# Side-chain swaps in a minibinder against chloroplastic IF-2

The target was chloroplastic translation initiation factor IF-2 from Mesangiospermae.

Target sequence: MEGLLELAEEEVPLGSVKVRAVFSSGSGKAAGCMVTTGKVVQDCNVRVIRKGKEVYVGTLDSLRRVKETVKEVGAGLECGIGVDDFDEWEEGDIIEAFNTVKKARTLEEASATVTAALKDAGVQV

Starting binder sequence: SNKEEIIDKLYEYYLRMLERFKENGGDEKEEEQLREILFLIIFFDMYDDEDVLKEAKEMMEELENQ

The predicted pose of the binder on its target:
């Protein structure tokens, strides 16, 4: 029991994006989007919200501006977004961008846990 | 590639149309048409779809002739 630190998954919000256009191409579709707040970045996580419900969660597969290889797109800018294994875009969809990180518990939390465990075991030093 | 050259030409033309729009203070309809053209160029860049390319060219020509 004592000494096991568990990595917690934590979502770090990045931005919000609105789907303005949908186009089909052969076996795939992409969303033409406007970033509304924050930013969207290459390889971030995304969830698609439709009518207040999450219809997809995954990883951003492609992030395009024209003629630019970009690592991020900020608020007020247009971009093309594609995601892995999802092509059921609808105009008006909301894309929430975030990162998922695995972090050790805070030092204070870890210290308190260790202290409590030592106290339970009768250790004073 | 030949597709990258096509994209370059489309985007250069789009930028000229956008610049003219900004200078002339165009209306909201023209702004939305330009946005739709931009998305079509982005989609062609992403998927290399000939129907998307054709639609982009047609919308550009339509806006130019207004």
């Amino acid at each position: 029991m004592e000494g096991l630190l568990e990595l917690a998954e934590e979502e770090v919000p990045l931005g919000s994006v609105k789907v303005r256009a949908v186009f089909s191409s052969g076996s795939g579709k992409a969303a033409g989007c406007m970033v509304t707040t924050g930013k969207v970045v290459q390889d971030c996580n995304v969830r698609v919200i439709r009518k207040g419900k999450e219809v997809y969660v995954g990883t951003l597969d492609s992030l395009r501006r024209v003629k630019e290889t970009v690592k991020e797109v900020g608020a007020g800018l247009e971009c093309g977004i594609g995601v892995d294994d999802f092509d059921e875009w609808e105009e008006g969809d909301i894309i929430e961008a975030f990162n998922t990180v695995k972090k050790a518990r805070t030092l204070e939390e870890a210290s308190a846990t260790v202290t409590a465990a030592l106290k339970d075991a009768g250790v004073q030093v | 590639s030949n597709k990258e050259e096509i994209i370059d030409k489309l985007y250069e033309y789009y930028l000229r149309m956008l610049e003219r729009f900004k200078e002339n203070g165009g209306d909201e309809k023209e702004e939305e048409q330009l946005r739709e053209i931009l998305f079509l160029i982005i989609f062609f860049d992403m998927y290399d779809d000939e129907d998307v390319l054709k639609e982009a060219k047609e919308m550009m020509e339509e806006l130019e002739n207004q």

All structures and binding outcomes here were computed predictions, and none was checked by experiment.

## 1. Glu36→Met and Tyr47→Phe

The Glu36→Met, Tyr47→Phe variant showed improved predicted binding over the starting design and became the incumbent. On the binder's second helix, Glu36 had made no lasting contact, whereas Met36 lay against target Arg20 and Ala21. Phe47 gave up the tyrosine's hydrogen bond to the backbone of target Lys29, but still touched Lys29 and Ala30 and added Ser25, Ser27 and Gly28. Broader packing probably outweighed the lost bond, though neither swap could be credited alone.

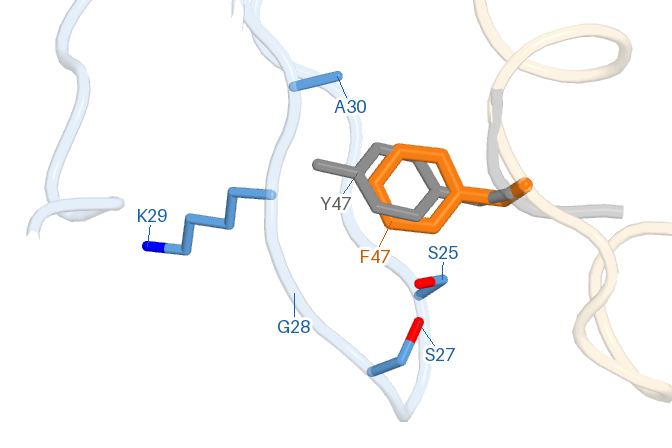
Tyr47→Phe, with the old side chain gray, the new one orange, and target Ser25, Ser27, Gly28, Lys29 and Ala30 blue. Throughout, dashed lines are the polar contacts of just the one model drawn; some don't hold up in repeat predictions, and the text doesn't count them.

## 2. Tyr11→Phe and Met46→Phe

With Tyr11→Phe and Met46→Phe, predicted affinity was far lower than the incumbent's. Tyr11, on the binder's first helix, had rested on target Val66, and Met46, on the second, against target Ala30, Arg64 and Gly80. The swaps removed a hydroxyl and replaced a flexible chain with a rigid ring. The variant could not be placed reliably on the target, so contacts could not show which mattered.

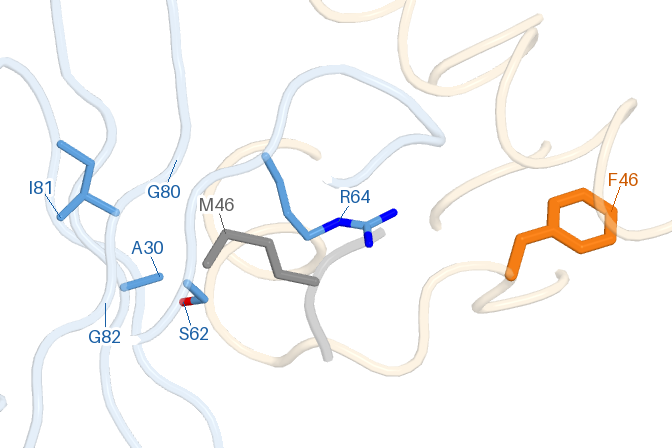
Met46→Phe, laid onto the incumbent's pose, with target Ala30, Arg64, Gly80 and their neighbors.

## 3. Tyr11→Asp and Val52→Ala

Modelled against the target, the Tyr11→Asp, Val52→Ala variant suffered a large loss in affinity. Binder Tyr11 had covered target Val66, while Val52, on the third helix, had touched target Ser25. No dependable complex emerged. A short, charged aspartate was plausibly a poor partner for valine, but the smaller alanine might also have cost packing.

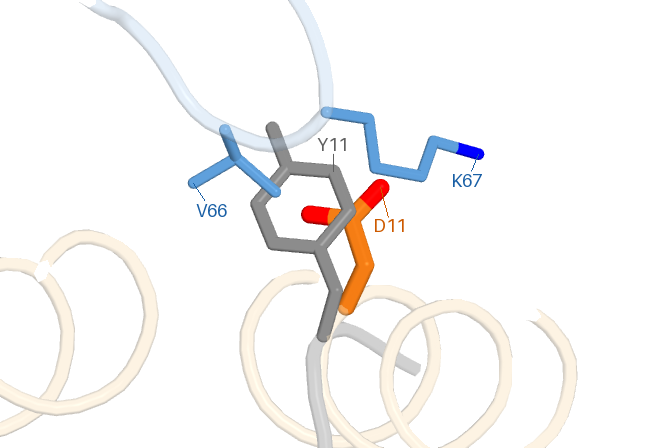
Tyr11→Asp beside target Val66 and Lys67.

## 4. Glu4→Tyr and Tyr11→Met

The Glu4→Tyr, Tyr11→Met variant showed sharply reduced predicted binding, and its position on the target was uncertain. On the binder's first helix, Glu4 had only grazed target Lys67. Methionine kept position 11 nonpolar but lacked the flat ring that had met target Val66. The ring may therefore have mattered, although the swap at position 4 could not be ruled out.

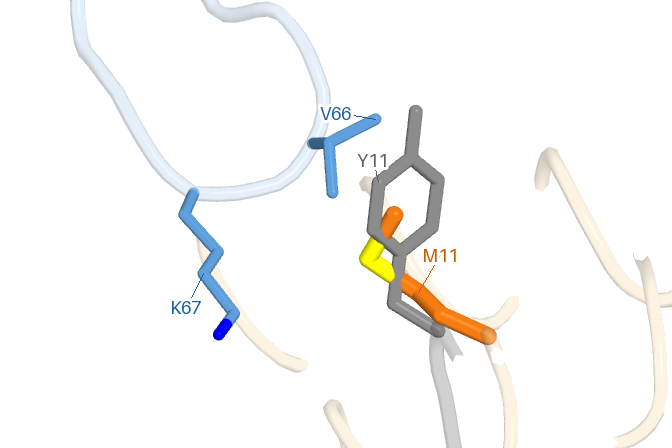
Tyr11→Met near target Val66 and Lys67.

## 5. Leu38→Glu and Leu40→Ile

For Leu38→Glu with Leu40→Ile, computed affinity fell far below the incumbent's. These second-helix leucines had contacted target Glu78 and Phe23, respectively. Glutamate at 38 might have repelled Glu78, and isoleucine, which branches closer to the backbone, might have fitted Phe23 differently. Without a trustworthy bound structure, both ideas remained conjecture.

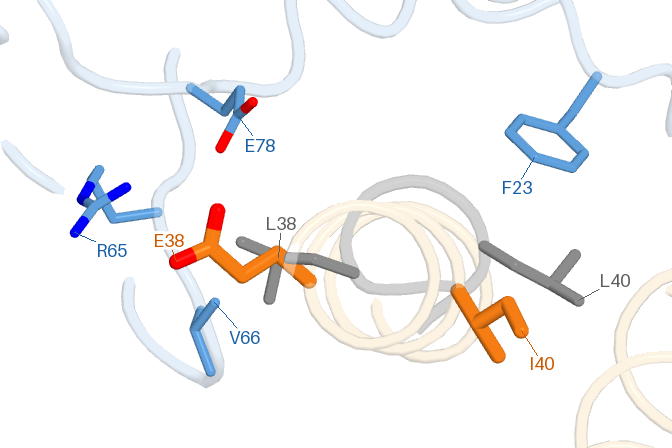
Leu38→Glu and Leu40→Ile with target Phe23, Arg65, Val66 and Glu78.

## 6. Asp45→Met and Met46→Trp

The Asp45→Met, Met46→Trp variant registered a loss in predicted affinity. Binder Asp45 had formed a salt bridge with target Arg64 and a hydrogen bond to the Lys67 backbone; methionine merely lay against those residues and Val66. Binder Trp46 kept the contacts of Met46 and extended to target Ser62, Ile81 and Gly82. The extra packing apparently did not repay the lost polar bonds, or the bulky ring carried its own cost.

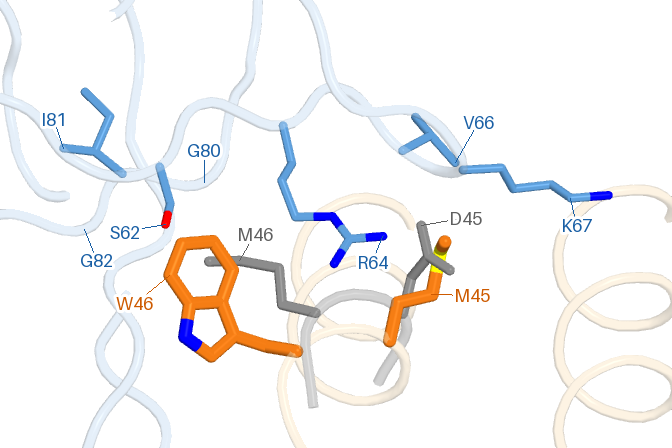
Asp45→Met and Met46→Trp among target Ser62, Arg64, Val66, Lys67, Gly80, Ile81 and Gly82.

## 7. Tyr11→Phe and Phe39→Leu

The Tyr11→Phe, Phe39→Leu variant showed essentially unchanged predicted binding, and the incumbent stayed. Binder Phe11 still met target Val66. On the second helix, Leu39 retained target Phe23, Gly32 and Glu78 but let go of Arg20, Ala21 and Cys33, while binder Ile42 gained target Arg65 and Glu78. The hydroxyl at 11 and the ring at 39 both seemed dispensable, making Met46→Phe the likelier cause of the loss in variant 2.

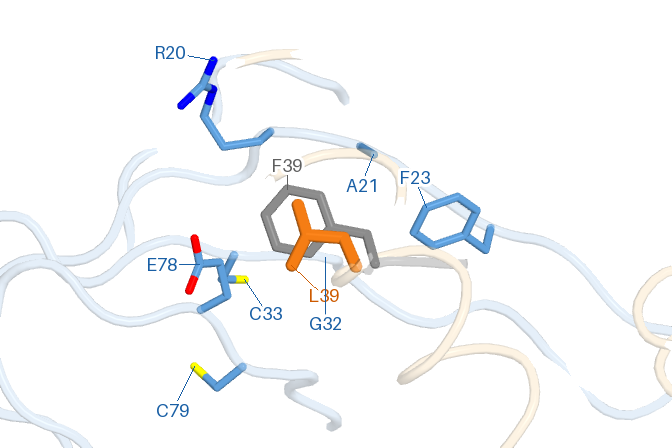
Phe39→Leu with target Arg20, Ala21, Phe23, Gly32, Cys33, Glu78 and Cys79.

## 8. Glu32→Leu and Phe43→Leu

With Glu32→Leu and Phe43→Leu, both on the second helix, expected affinity was much lower than the incumbent's. Binder position 32 lost its salt bridge to target Arg20 and found no stable replacement. Leu43 kept target Phe23 and Ala30 and added Ala31, but no longer reached Ser24 or Ser25. Binder Met46 also parted from Ala30. Losing the charge pair, the aromatic ring or both could have explained the drop.

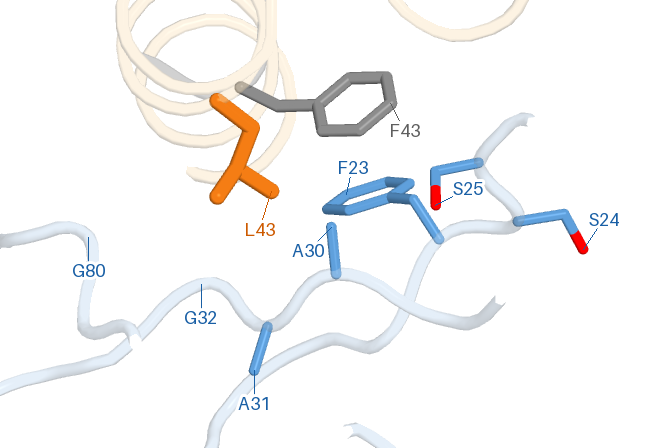
Phe43→Leu with target residues including Phe23, Ser24, Ser25, Ala30 and Ala31.

## 9. Ile7→Tyr and Leu40→Tyr

Assessed against the target, Ile7→Tyr with Leu40→Tyr gave a large loss in predicted affinity. First-helix Tyr7 preserved the contact with target Lys67 and added a hydrogen bond to its backbone, while Tyr40 stayed on target Phe23. However, binder Asp45 lost its own bond to that backbone, and binder Ile41 left target Val66. The larger rings may have shifted the helices, but contacts were gained elsewhere too, and the size of the loss was not well explained.

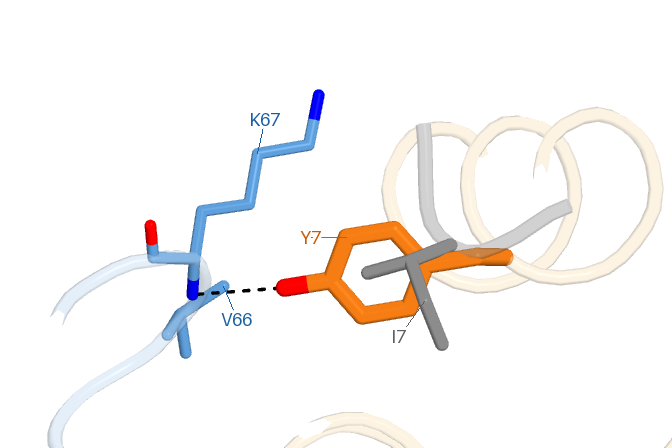
Ile7→Tyr next to target Val66 and Lys67.

## 10. Asp27→Thr and Phe39→Ile

The Asp27→Thr, Phe39→Ile variant showed improved predicted binding, and both swaps passed into the new incumbent. Binder position 27, in a loop, had no persistent target contact before or after. Ile39 held target Arg20, Gly32 and Glu78 while releasing Ala21, Phe23 and Cys33, and binder Ile42 gained target Arg65. A compact side chain may have seated the helix better on the target's strands, though an indirect effect of Thr27 remained possible.

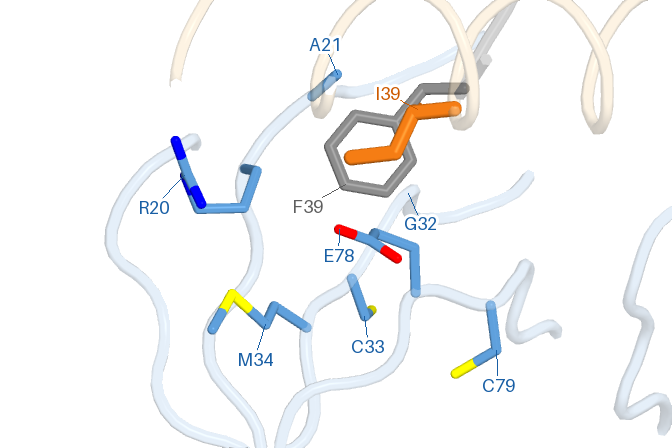
Phe39→Ile with target Arg20, Ala21, Gly32, Cys33, Met34, Glu78 and Cys79.

## 11. Met46→Ile and Asp51→Arg

For Met46→Ile with Asp51→Arg, modelled affinity was far lower than the new incumbent's. Binder Met46 had lain against target Ala30 and Arg64, whereas third-helix Asp51 had no regular partner on the target. One swap shortened an interface side chain and the other reversed a charge. No reliable binding geometry was found, leaving the cause open.

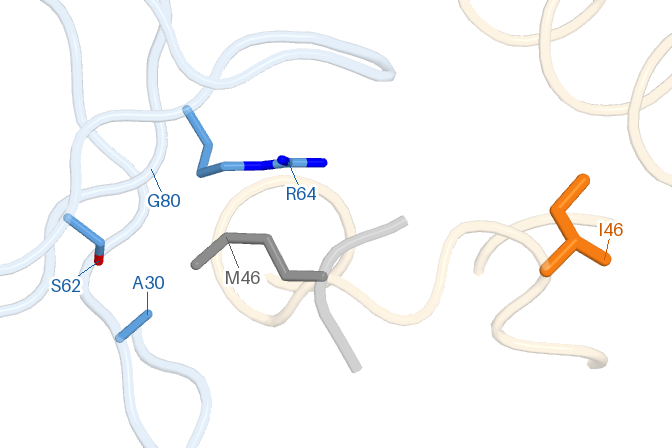
Met46→Ile, laid onto the incumbent's pose, with target Ala30, Ser62, Arg64 and Gly80.

## 12. Arg35→Ser and Met46→Ile

The Arg35→Ser, Met46→Ile variant registered a gain in predicted affinity and became the incumbent. Second-helix Arg35 had touched target Met34 and formed a salt bridge with Glu78; serine instead hydrogen-bonded to both Arg20 and Glu78. A small, neutral hydroxyl plausibly suited these opposite charges better than another positive group near Arg20. Binder Ile46 kept target Arg64 but lost Ala30. Its acceptance here suggested that variant 11 had suffered from Asp51→Arg, or from that particular combination.

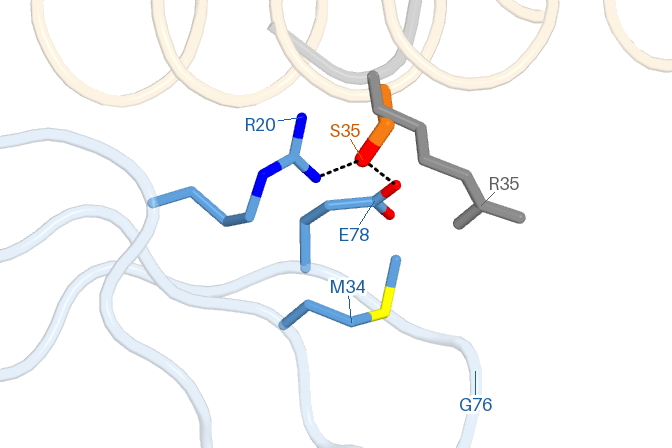
Arg35→Ser with target Arg20, Met34, Gly76 and Glu78.

## 13. Asp8→Thr and Ile39→Leu

The Asp8→Thr, Ile39→Leu variant showed reduced predicted binding. On the first helix, Thr8 replaced a salt bridge to target Lys67 with a hydrogen bond. Leu39 kept the isoleucine's partners and added target Phe23, but binder Ser35 lost its bond to target Arg20, and binder Ile42 left target Val66. Despite new contacts with target Ser24 and Ser25, the missing charge or a shifted helix may have tipped the balance.

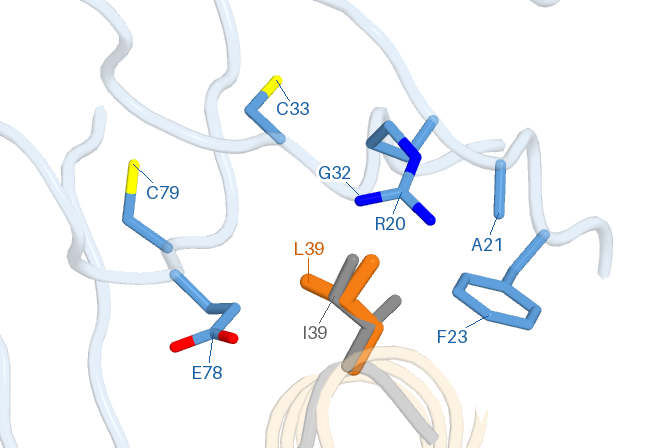
Ile39→Leu with target residues including Arg20, Phe23, Gly32 and Glu78.

## 14. Leu38→Ser and Phe43→Lys

With Leu38→Ser and Phe43→Lys, computed affinity was much lower than the incumbent's. Binder Ser38 still touched target Glu78. Binder Phe43, however, had spread across target Ala21, Val22, Phe23, Ala30, Ala31 and Gly32, of which lysine retained only Phe23. Binder Phe47 also withdrew from target Gly28 and Lys29. A charged chain was probably a poor cover for this largely nonpolar patch, though Ser38 may have contributed.

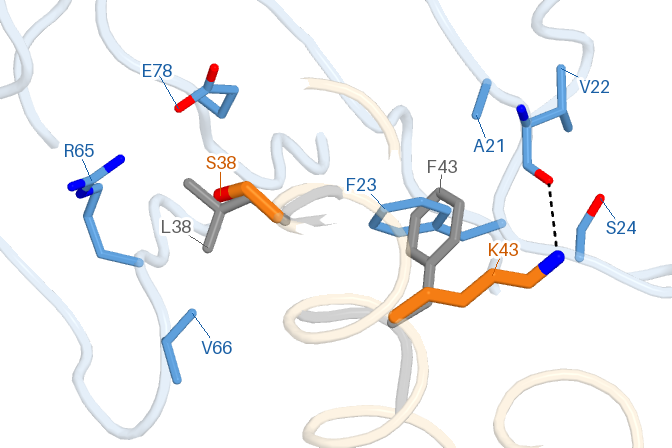
Phe43→Lys and Leu38→Ser with target Ala21, Val22, Phe23, Ser24, Arg65, Val66 and Glu78.

## 15. Ile42→Tyr and Phe43→Leu

Modelled against the target, Ile42→Tyr with Phe43→Leu brought a large loss in affinity and no convincing complex. Binder Ile42 had nestled against target Arg65, Val66 and Cys79, where tyrosine may have been too large. Leucine again removed the ring at binder position 43. Every variant lacking that ring fared much worse, although each carried another swap.

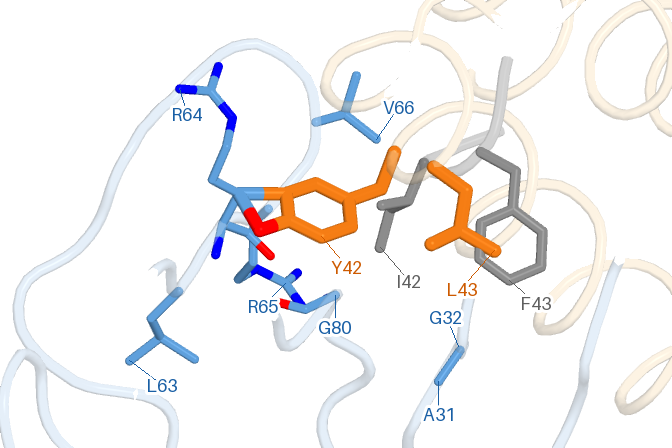
Ile42→Tyr and Phe43→Leu with target Ala31, Gly32, Leu63, Arg64, Arg65, Val66 and Gly80.

## 16. Ser35→Arg and Met36→Tyr

The Ser35→Arg, Met36→Tyr variant showed greatly reduced predicted binding. Binder Arg35 touched target Glu78 but neither kept the serine's hydrogen bonds nor recovered its earlier salt bridge. Binder Tyr36 held target Ala21 but lost Arg20, and binder Ile42 slipped off target Val66. Together, the larger side chains seemed to have disrupted the fit around target Arg20.

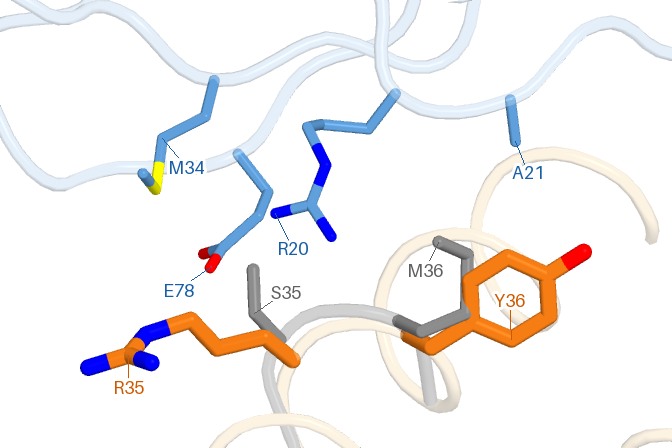
Ser35→Arg and Met36→Tyr with target Arg20, Ala21, Met34 and Glu78.

## The final design and what the target favored

Variant 12 was the best design overall, with a confidently modelled interface and far better predicted binding than the start. It carried Asp27→Thr, Arg35→Ser, Glu36→Met, Phe39→Ile, Met46→Ile and Tyr47→Phe.

Final binder sequence: SNKEEIIDKLYEYYLRMLERFKENGGTEKEEEQLSMILILIIFFDIFDDEDVLKEAKEMMEELENQ

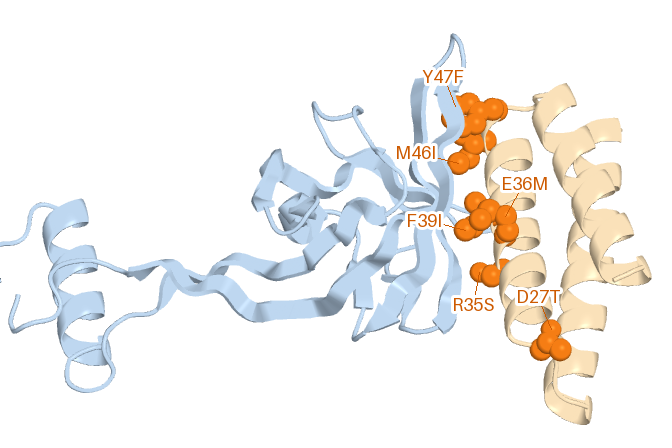
The whole final complex, with the target pale blue, the binder pale orange, and side chains that differ from the start as orange spheres.

Because swaps came in pairs, preferences at single positions were inferences. The predictions favored a mostly nonpolar face on the binder's second helix, laid across the target's strands. This meant aromatic rings at 43 and 47 by target Phe23 and Ala30, flexible methionine at 36 by target Arg20 and Ala21, and compact isoleucine at 39 over target Gly32. Binder Ile41, Ile42 and an aromatic ring at 11 covered target Val66, while methionine or isoleucine served at 46.

Around that core, the predictions favored complementary polar groups: binder Asp8, Glu32 and Asp45 opposite target Lys67, Arg20 and Arg64, respectively, and serine at 35 bridging target Arg20 and Glu78. They disfavored variants that neutralized those binder acids, removed the ring at 11 or 43, made position 38 polar, or introduced aromatic bulk at 7, 36, 40, 42 or 46.